The target is a bacterial peptidase S9 prolyl oligopeptidase catalytic domain-containing protein.

Target sequence: MGNAGENPDVFKWRLIPKKYNETFTLQGLHDFDGDILIIESEKDTIVPHPILQNYIDAVKDKNKLTHIIMKDAPHSIKPGPFKEEVTKILVDWFKTKLNN

Starting minibinder: MKKKFKEKFKFKDGKGKVDEEKLDVLLEVLDELAEEGILTDDAIMEINSKGILKISKEMIDLEVIIPDDDDDDDGPFIARFRISN

Backbone model:
């Protein structure tokens, strides 16, 4: 990360929407031909917007996208109910895909 | 359970820059899938420097992306599933 907080241009760049071909991760999501799950923490106030929308926008086939928002979840997933919730979401999703 | 999967982890690119909280969630997911008999000892598990954990067994690919891109605290949990050919 470095000293990004002291560079106004880096801060502005993080706020600008990105297209799928601008990062390795976004390109990978766009090119993936299977099922995709994206889990969002509703109360995440640390990750700059619109980063989450960039991931959603990168997915080519929205019919294969599952987007889940964990109500009241913060940025950090420490031991507790939100860790249990995200774990259950992932397990249930994988079980559904593996059994079909 | 968690010890078993940690011992099977492989680093492909030398440096594993993985969000520790997200990795801990993923290890619990793997433990639960193993408890239910969905994952067996013959599954191949890899994690790379981008924080992508790939699980391969037979014709099935499971992937969880733990983003470690330009931001230290970035990213949602992203999981991917497909049947490999």
């Amino acid at each position: 990360m470095g000293n990004a907080g002291e560079n106004p241009d880096v801060f502005k760049w993080r706020l600008i929407p990105k297209k799928y071909n601008e990062t390795f991760t976004l390109q990978g999501l766009h090119d993936f031909d299977g099922d995709i799950l994206i889990i969002e923490s509703e109360k995440d106030t640390i990750v700059p917007h619109p980063i989450l929308q960039n991931y959603i926008d990168a997915v080519k086939d929205k019919n294969k996208l599952t987007h889940i928002i964990m109500k009241d979840a913060p940025h950090s997933i420490k031991p507790g109910p939100f860790k249990e919730e995200v774990t259950k979401i992932l397990v249930d999703w994988f079980k559904t895909k593996l059994n079909n | 359970m968690k010890k078993k999967f940690k011992e099977k982890f492989k680093f492909k690119d030398g440096k594993g820059k993985v969000d520790e909280e997200k990795l801990d969630v993923l290890l619990e997911v793997l433990d639960e899938l193993a408890e239910e008999g969905i994952l067996t000892d013959d599954a191949i598990m890899e994690i790379n420097s981008k924080g992508i954990l790939k699980i391969s067994k037979e014709m099935i690919d499971l992937e969880v992306i733990i983003p470690d891109d330009d931001d230290d605290d970035d990213g949602p949990f992203i999981a991917r599933f497909r049947i490999s050919n």

All structures and binding effects here are model predictions, not experimental findings.

## Variant 1: positions 69 and 73

The binding call for glutamate in place of both Asp69 and Asp73 is no predicted change. Both sit in the binder's acidic loop. Position 69 stays free, while 73 trades a glancing contact with target Val47 for one with Arg14. The starting design remains the incumbent.

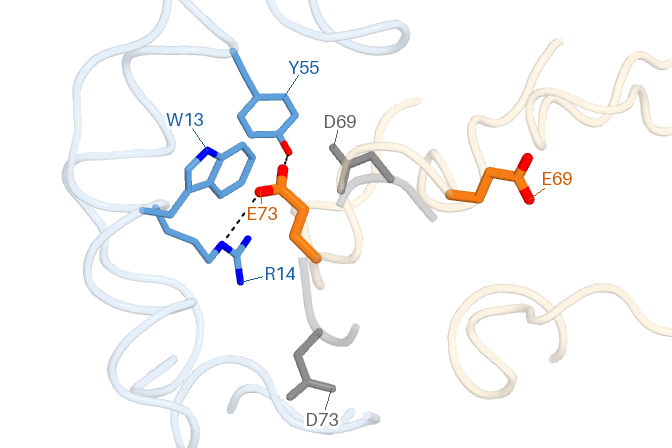
Glu69 and Glu73 near target Trp13, Arg14 and Tyr55, with old side chains gray, new ones orange and target residues blue. Dashes in these pictures mark polar contacts in a single prediction; the discussion ignores those that don't recur across predictions.

## Variant 2: positions 65, 74 and 80

With tyrosine in place of Ile65, glutamate in place of Asp74 and isoleucine in place of Arg80, the variant is predicted to perform on par with the incumbent. Tyr65, in the third strand, gains a hydrogen bond to target Thr25, while Glu74 only grazes the surface. Ile80 still rests on target Phe32 but cannot replace arginine's hydrogen bond to the Gly28 backbone. Gains and losses may cancel.

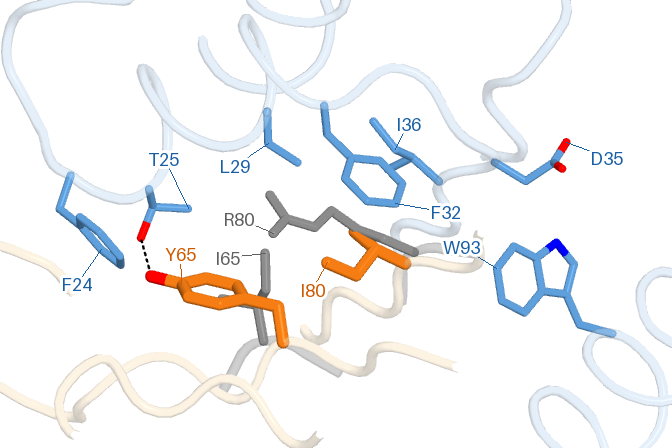
Tyr65 and Ile80 with target Thr25, Leu29 and Phe32.

## Variant 3: positions 73 and 74

The binder receives glutamate in place of Asp73 and tyrosine in place of Asp74, and its predicted affinity holds steady. Both aspartates only brushed target Val47. Tyr74 now lies against target Asn3 and His75 and hydrogen-bonds to Asn3 and Arg14, but Glu73 stays peripheral and binder Arg80 loses its hydrogen bond.

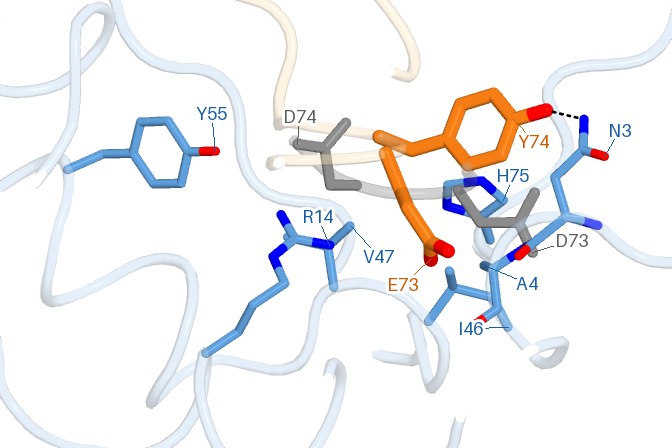
Glu73 and Tyr74 near target Asn3, Arg14 and His75.

## Variant 4: positions 28 and 82

According to the prediction, aspartate in place of Glu28 with glutamine in place of Arg82 binds no differently from the incumbent. The shorter Asp28, on the first helix, keeps the salt bridge to target Lys83. Neutral Gln82 still contacts target Phe32 but gives up the salt bridge to Asp33, which therefore seems dispensable.

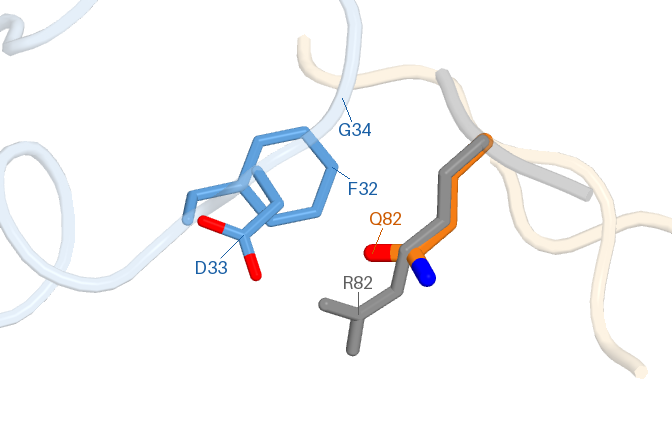
Gln82 beside target Phe32, Asp33 and Gly34.

## Variant 5: positions 62 and 79

The predicted call for glutamine in place of Leu62 and proline in place of Ala79 is a loss. Ala79, in the fourth strand, pairs its backbone with target Leu37 and nestles against Trp93 and Phe94. Proline has no amide hydrogen to donate; the pairing disappears, the binder shifts, and Pro79 meets target Phe24 instead. Gln62 keeps leucine's contact with target Phe94, but its polar group may suit that surface poorly.

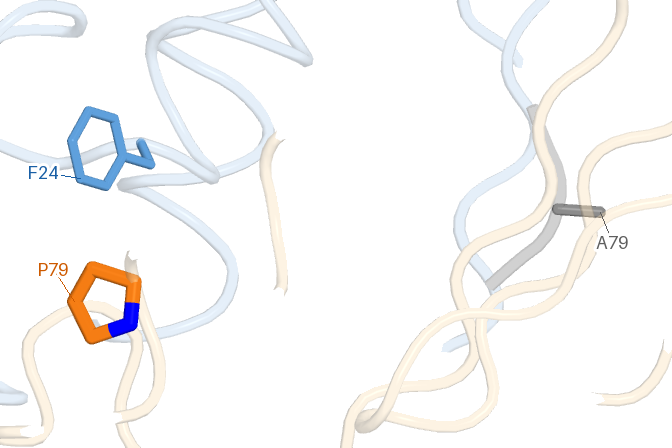
Pro79 near target Phe24, with the old binder overlaid on the new pose.

## Variant 6: positions 2 and 70

Carrying arginine in place of Lys2 and threonine in place of Asp70, the variant is expected to match the incumbent. Lys2 sat near the like-charged target Lys83, and Asp70 skimmed Trp13. Neither replacement holds a steady contact, and easing the apparent repulsion brings no evident benefit.

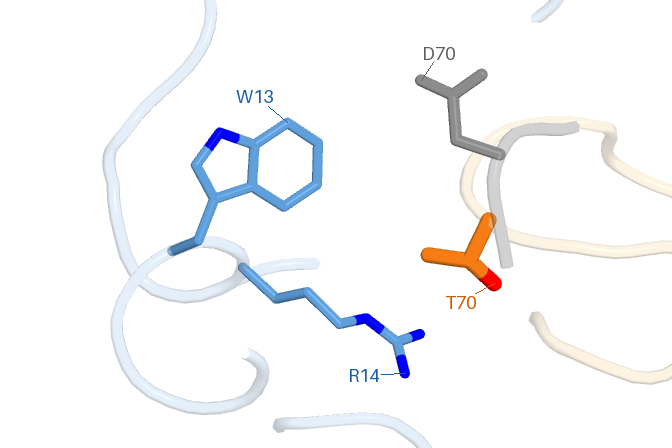
Thr70 near target Trp13 and Arg14.

## Variant 7: positions 71 and 79

Glycine goes in place of Asp71 and leucine in place of Ala79, and modelled affinity holds steady. Loop position 71 is marginal before and after. Unlike proline, Leu79 preserves the backbone bond to target Leu37, and it packs against Leu90, Trp93 and Phe94. The site apparently accepts a larger hydrophobic group.

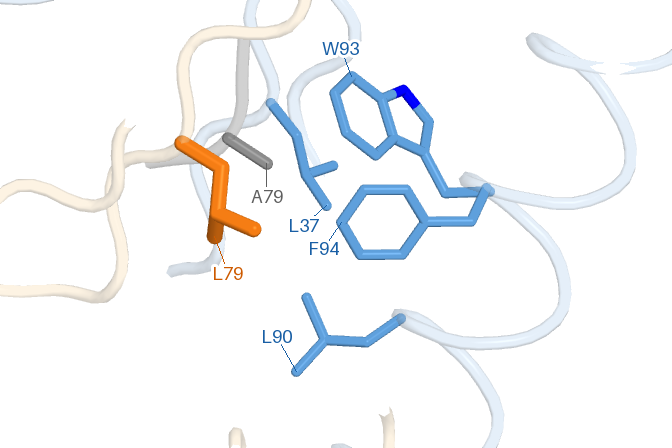
Leu79 among target Leu37, Leu90, Trp93 and Phe94.

## Variant 8: positions 29 and 72

The model has threonine in place of Val29 with glutamate in place of Asp72 binding no differently from the incumbent. Threonine, valine-shaped but more polar, keeps the helix against target Leu90 and Val91 while releasing Thr87 and Phe94. Binder Ile60 and Phe81 pick up Phe94, perhaps compensating. Position 72 remains unengaged.

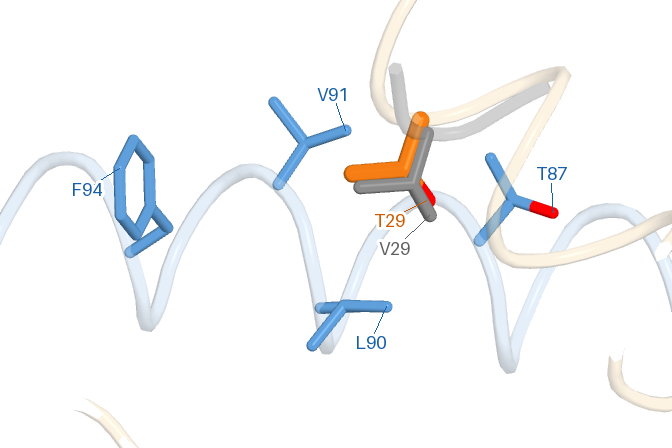
Thr29 facing target Thr87, Leu90, Val91 and Phe94.

## Variant 9: positions 60, 67 and 72

The computed call for alanine in place of Ile60, lysine in place of Pro67 and proline in place of Asp72 is a gain. The contacts do not explain it: Ala60 largely surrenders isoleucine's packing on target Leu98, Lys67 loses a faint touch on Tyr55, and position 72 stays free. The loop substitutions may help by changing its shape or reducing its negative charge, but none is tested alone. All three carry forward in the new incumbent.

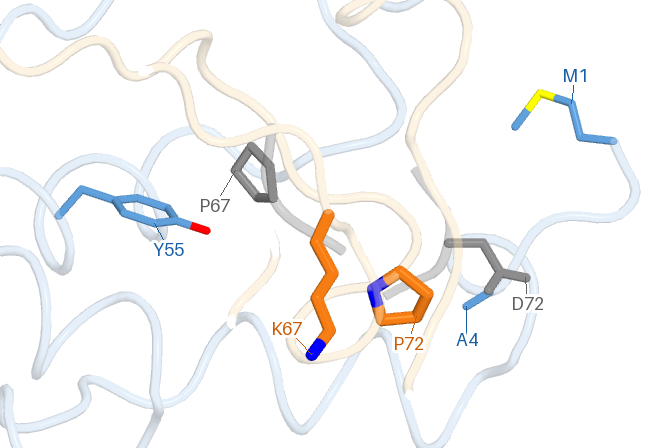
Lys67 and Pro72 with target Met1, Ala4 and Tyr55.

## Variant 10: positions 33, 74 and 79

With lysine in place of Leu33, glutamate in place of Asp74 and proline in place of Ala79, the variant is predicted to perform far worse than the incumbent. The model cannot place it reliably, so new contacts are unknown. Proline again removes a backbone donor facing target Leu37, and Lys33 brings charge to a helix position near target Val91, Phe94 and Lys95. Either could be responsible; Glu74 was tolerated in variant 2.

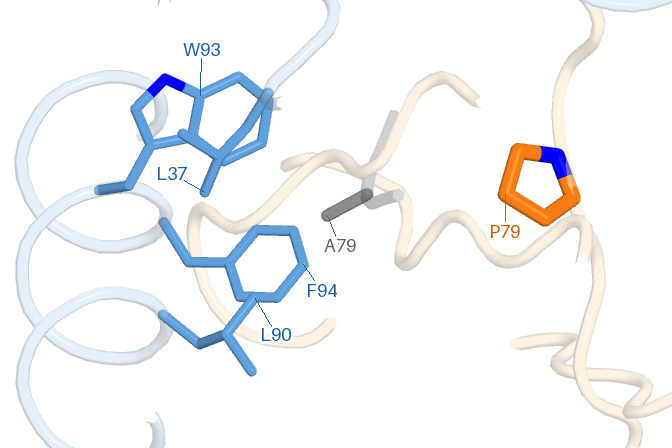
Pro79, laid onto the earlier design's pose, with target Leu37, Leu90, Trp93 and Phe94.

## Variant 11: positions 21 and 63

The binder takes valine in place of Glu21 and methionine in place of Glu63, and predicted affinity falls sharply. Glu21, on the first helix, lay against target Ser76 and Ile77 and hydrogen-bonded to the Ile77 backbone, which valine's side chain cannot do. The binder also shifts: formerly peripheral position 63 now pairs with target Asp35 and Leu37, while binder Phe77 loses its pairing with Ile39. A lost anchor, a competing strand arrangement or both may be responsible.

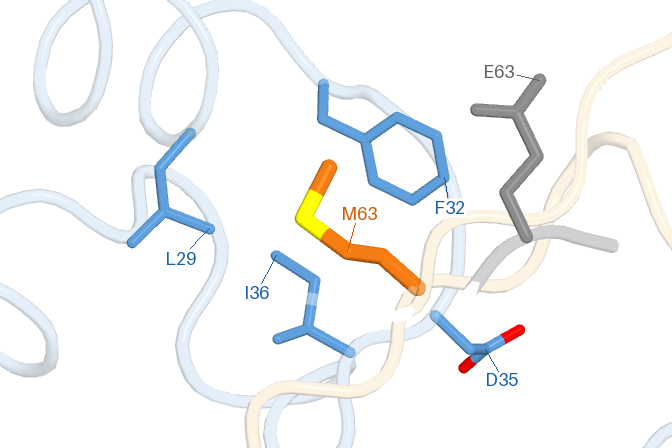
Met63 with target Leu29, Phe32 and Asp35, the old binder overlaid on the new pose.

## Variant 12: positions 69 and 74

According to the prediction, glutamate in place of Asp69 with tyrosine in place of Asp74 binds better than the incumbent. Position 69, previously free, now reaches target Gly2 and hydrogen-bonds to His75 and, through its backbone, Arg14. Where aspartate barely made contact, Tyr74 packs on target Arg14, Val47 and His75, and its backbone bonds to Tyr55. Binder Asp73 also engages target Thr23.

The loop appears to settle onto the target. Each substitution appeared earlier without benefit, alongside Glu73, so context probably matters. Both join the incumbent.

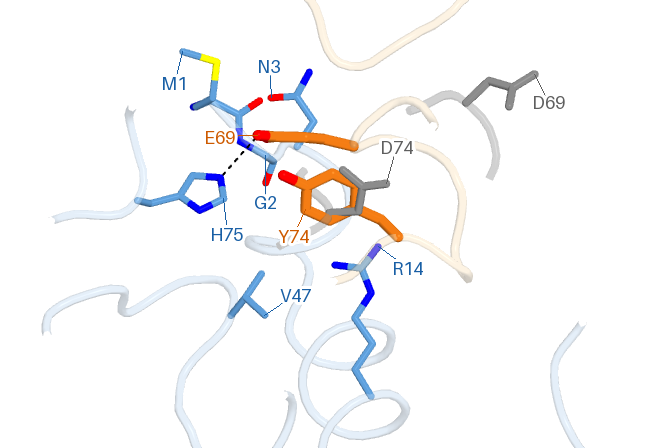
Glu69 and Tyr74 with target Gly2, Arg14, Val47 and His75, the old binder overlaid on the new pose.

## Variant 13: positions 38, 80 and 81

The call for glutamine in place of Ile38, alanine in place of Arg80 and isoleucine in place of Phe81 is no predicted change. Gln38 loosens a loop contact with target Lys95 and Leu98, while even Ala80 reaches Phe32. Ile81 retains the backbone pairing with target Asp35 and the packing on Trp93, Lys97 and Leu98, suggesting that a ring is unnecessary. The incumbent stands.

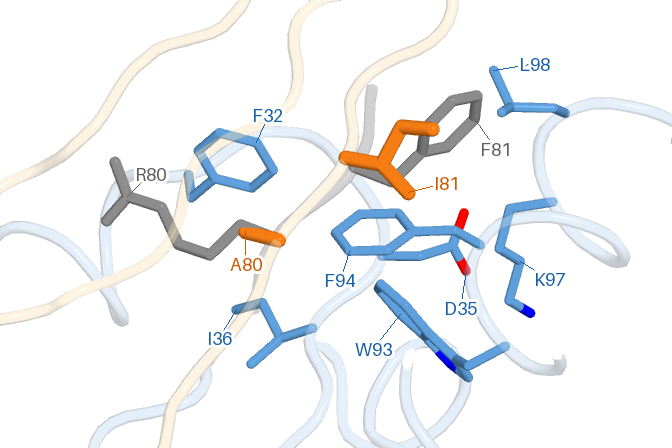
Ala80 and Ile81 with target Phe32, Asp35, Trp93 and Leu98.

## Variant 14: positions 15, 69 and 74

With alanine in place of Lys15 and aspartate in place of both Glu69 and Tyr74, the variant is expected to perform worse than the incumbent. Position 15 has no lasting contact either way. Asp69 moves to target Phe24 and Thr25, and Asp74 keeps His75 but loses Arg14, Val47 and Tyr55. This reversal supports the value of Glu69 and Tyr74 together, without separating them.

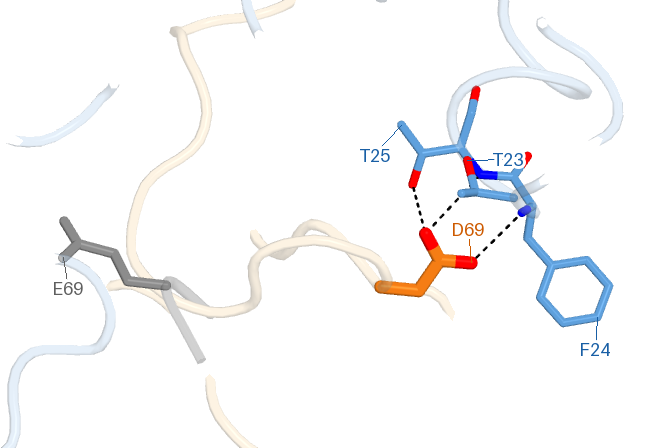
Asp69 with target Thr23, Phe24 and Thr25, the old binder overlaid on the new pose.

## Variant 15: positions 62 and 73

Isoleucine goes in place of Leu62 and glutamate in place of Asp73, and computed affinity falls. Ile62 preserves the packing on target Phe94 and Leu98. Glu73, however, loses aspartate's hydrogen bonds to target Thr23 and Thr25, and binder Glu69 and Tyr74 release Arg14. The longer side chain is the likelier cause; it may have been harmless in variants 1 and 3 because Asp73 had no such bonds to lose.

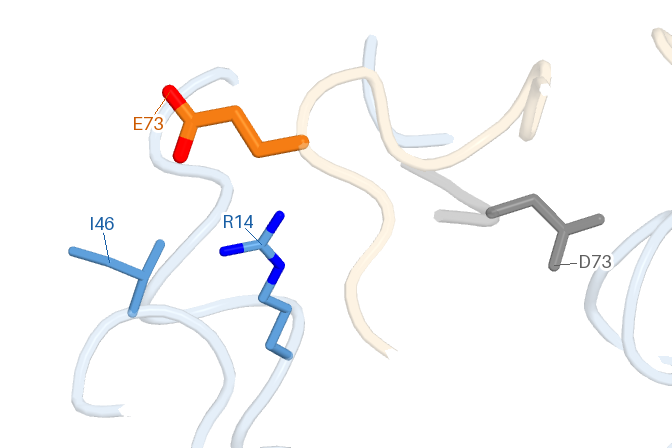
Glu73 with target Arg14 and Ile46, the old binder overlaid on the new pose.

## Variant 16: positions 62, 74 and 81

The model has tyrosine in place of Leu62, phenylalanine in place of Tyr74 and methionine in place of Phe81 binding worse than the incumbent. Tyr62 and Met81 retain their predecessors' contacts, although binder Val64 and Ala79 lose target Phe94. Phe74 keeps target Val47 and His75 but loses Arg14 and the backbone bond to Tyr55. Crowding near Phe94 or a loosened loop could explain the decline.

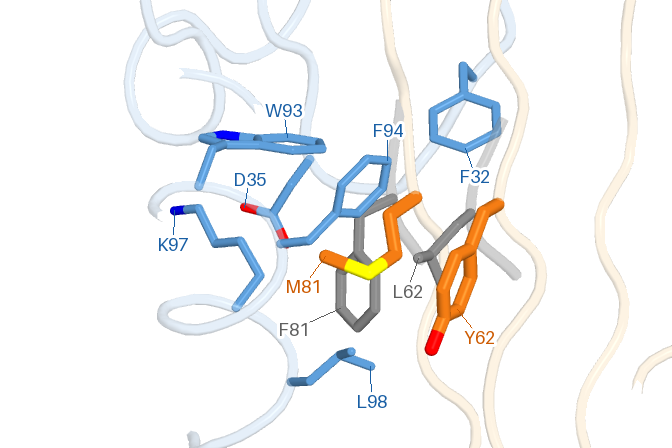
Tyr62 and Met81 with target Trp93, Phe94, Lys97 and Leu98.

## What the predictions favor

The best design is variant 12, carrying Ala60, Lys67, Glu69, Pro72 and Tyr74. It is predicted to bind far better than the start, with a confidently modelled interface.

Final sequence: MKKKFKEKFKFKDGKGKVDEEKLDVLLEVLDELAEEGILTDDAIMEINSKGILKISKEMADLEVIIKDEDDPDYGPFIARFRISN

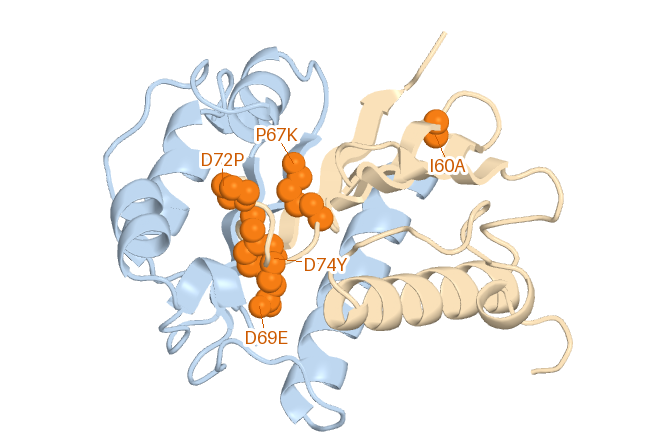
The final complex, with target pale blue, binder pale orange and side chains that differ from the start as orange spheres.

The predictions favor a binder strand whose positions 77, 79 and 81 pair with target Ile39, Leu37 and Asp35. These carry hydrophobic side chains: phenylalanine at 77, alanine or leucine at 79, and phenylalanine or isoleucine at 81. Binder Val25, Val29, Leu33 and Leu62 cover the target helix from Val86 to Leu98, flanked by acids at 21, 24, 28 and 36 that meet target Lys78, Lys83 and Lys95.

In the loop, the model prefers glutamate at 69 and tyrosine at 74 against target Arg14 and His75, with a short aspartate at 73 for Thr23 and Thr25. Positions 80 and 82 appear permissive. Although they were tested only in combinations, the substitutions to avoid are proline at 79, valine at 21 with methionine at 63, and those that detach the loop from target Arg14.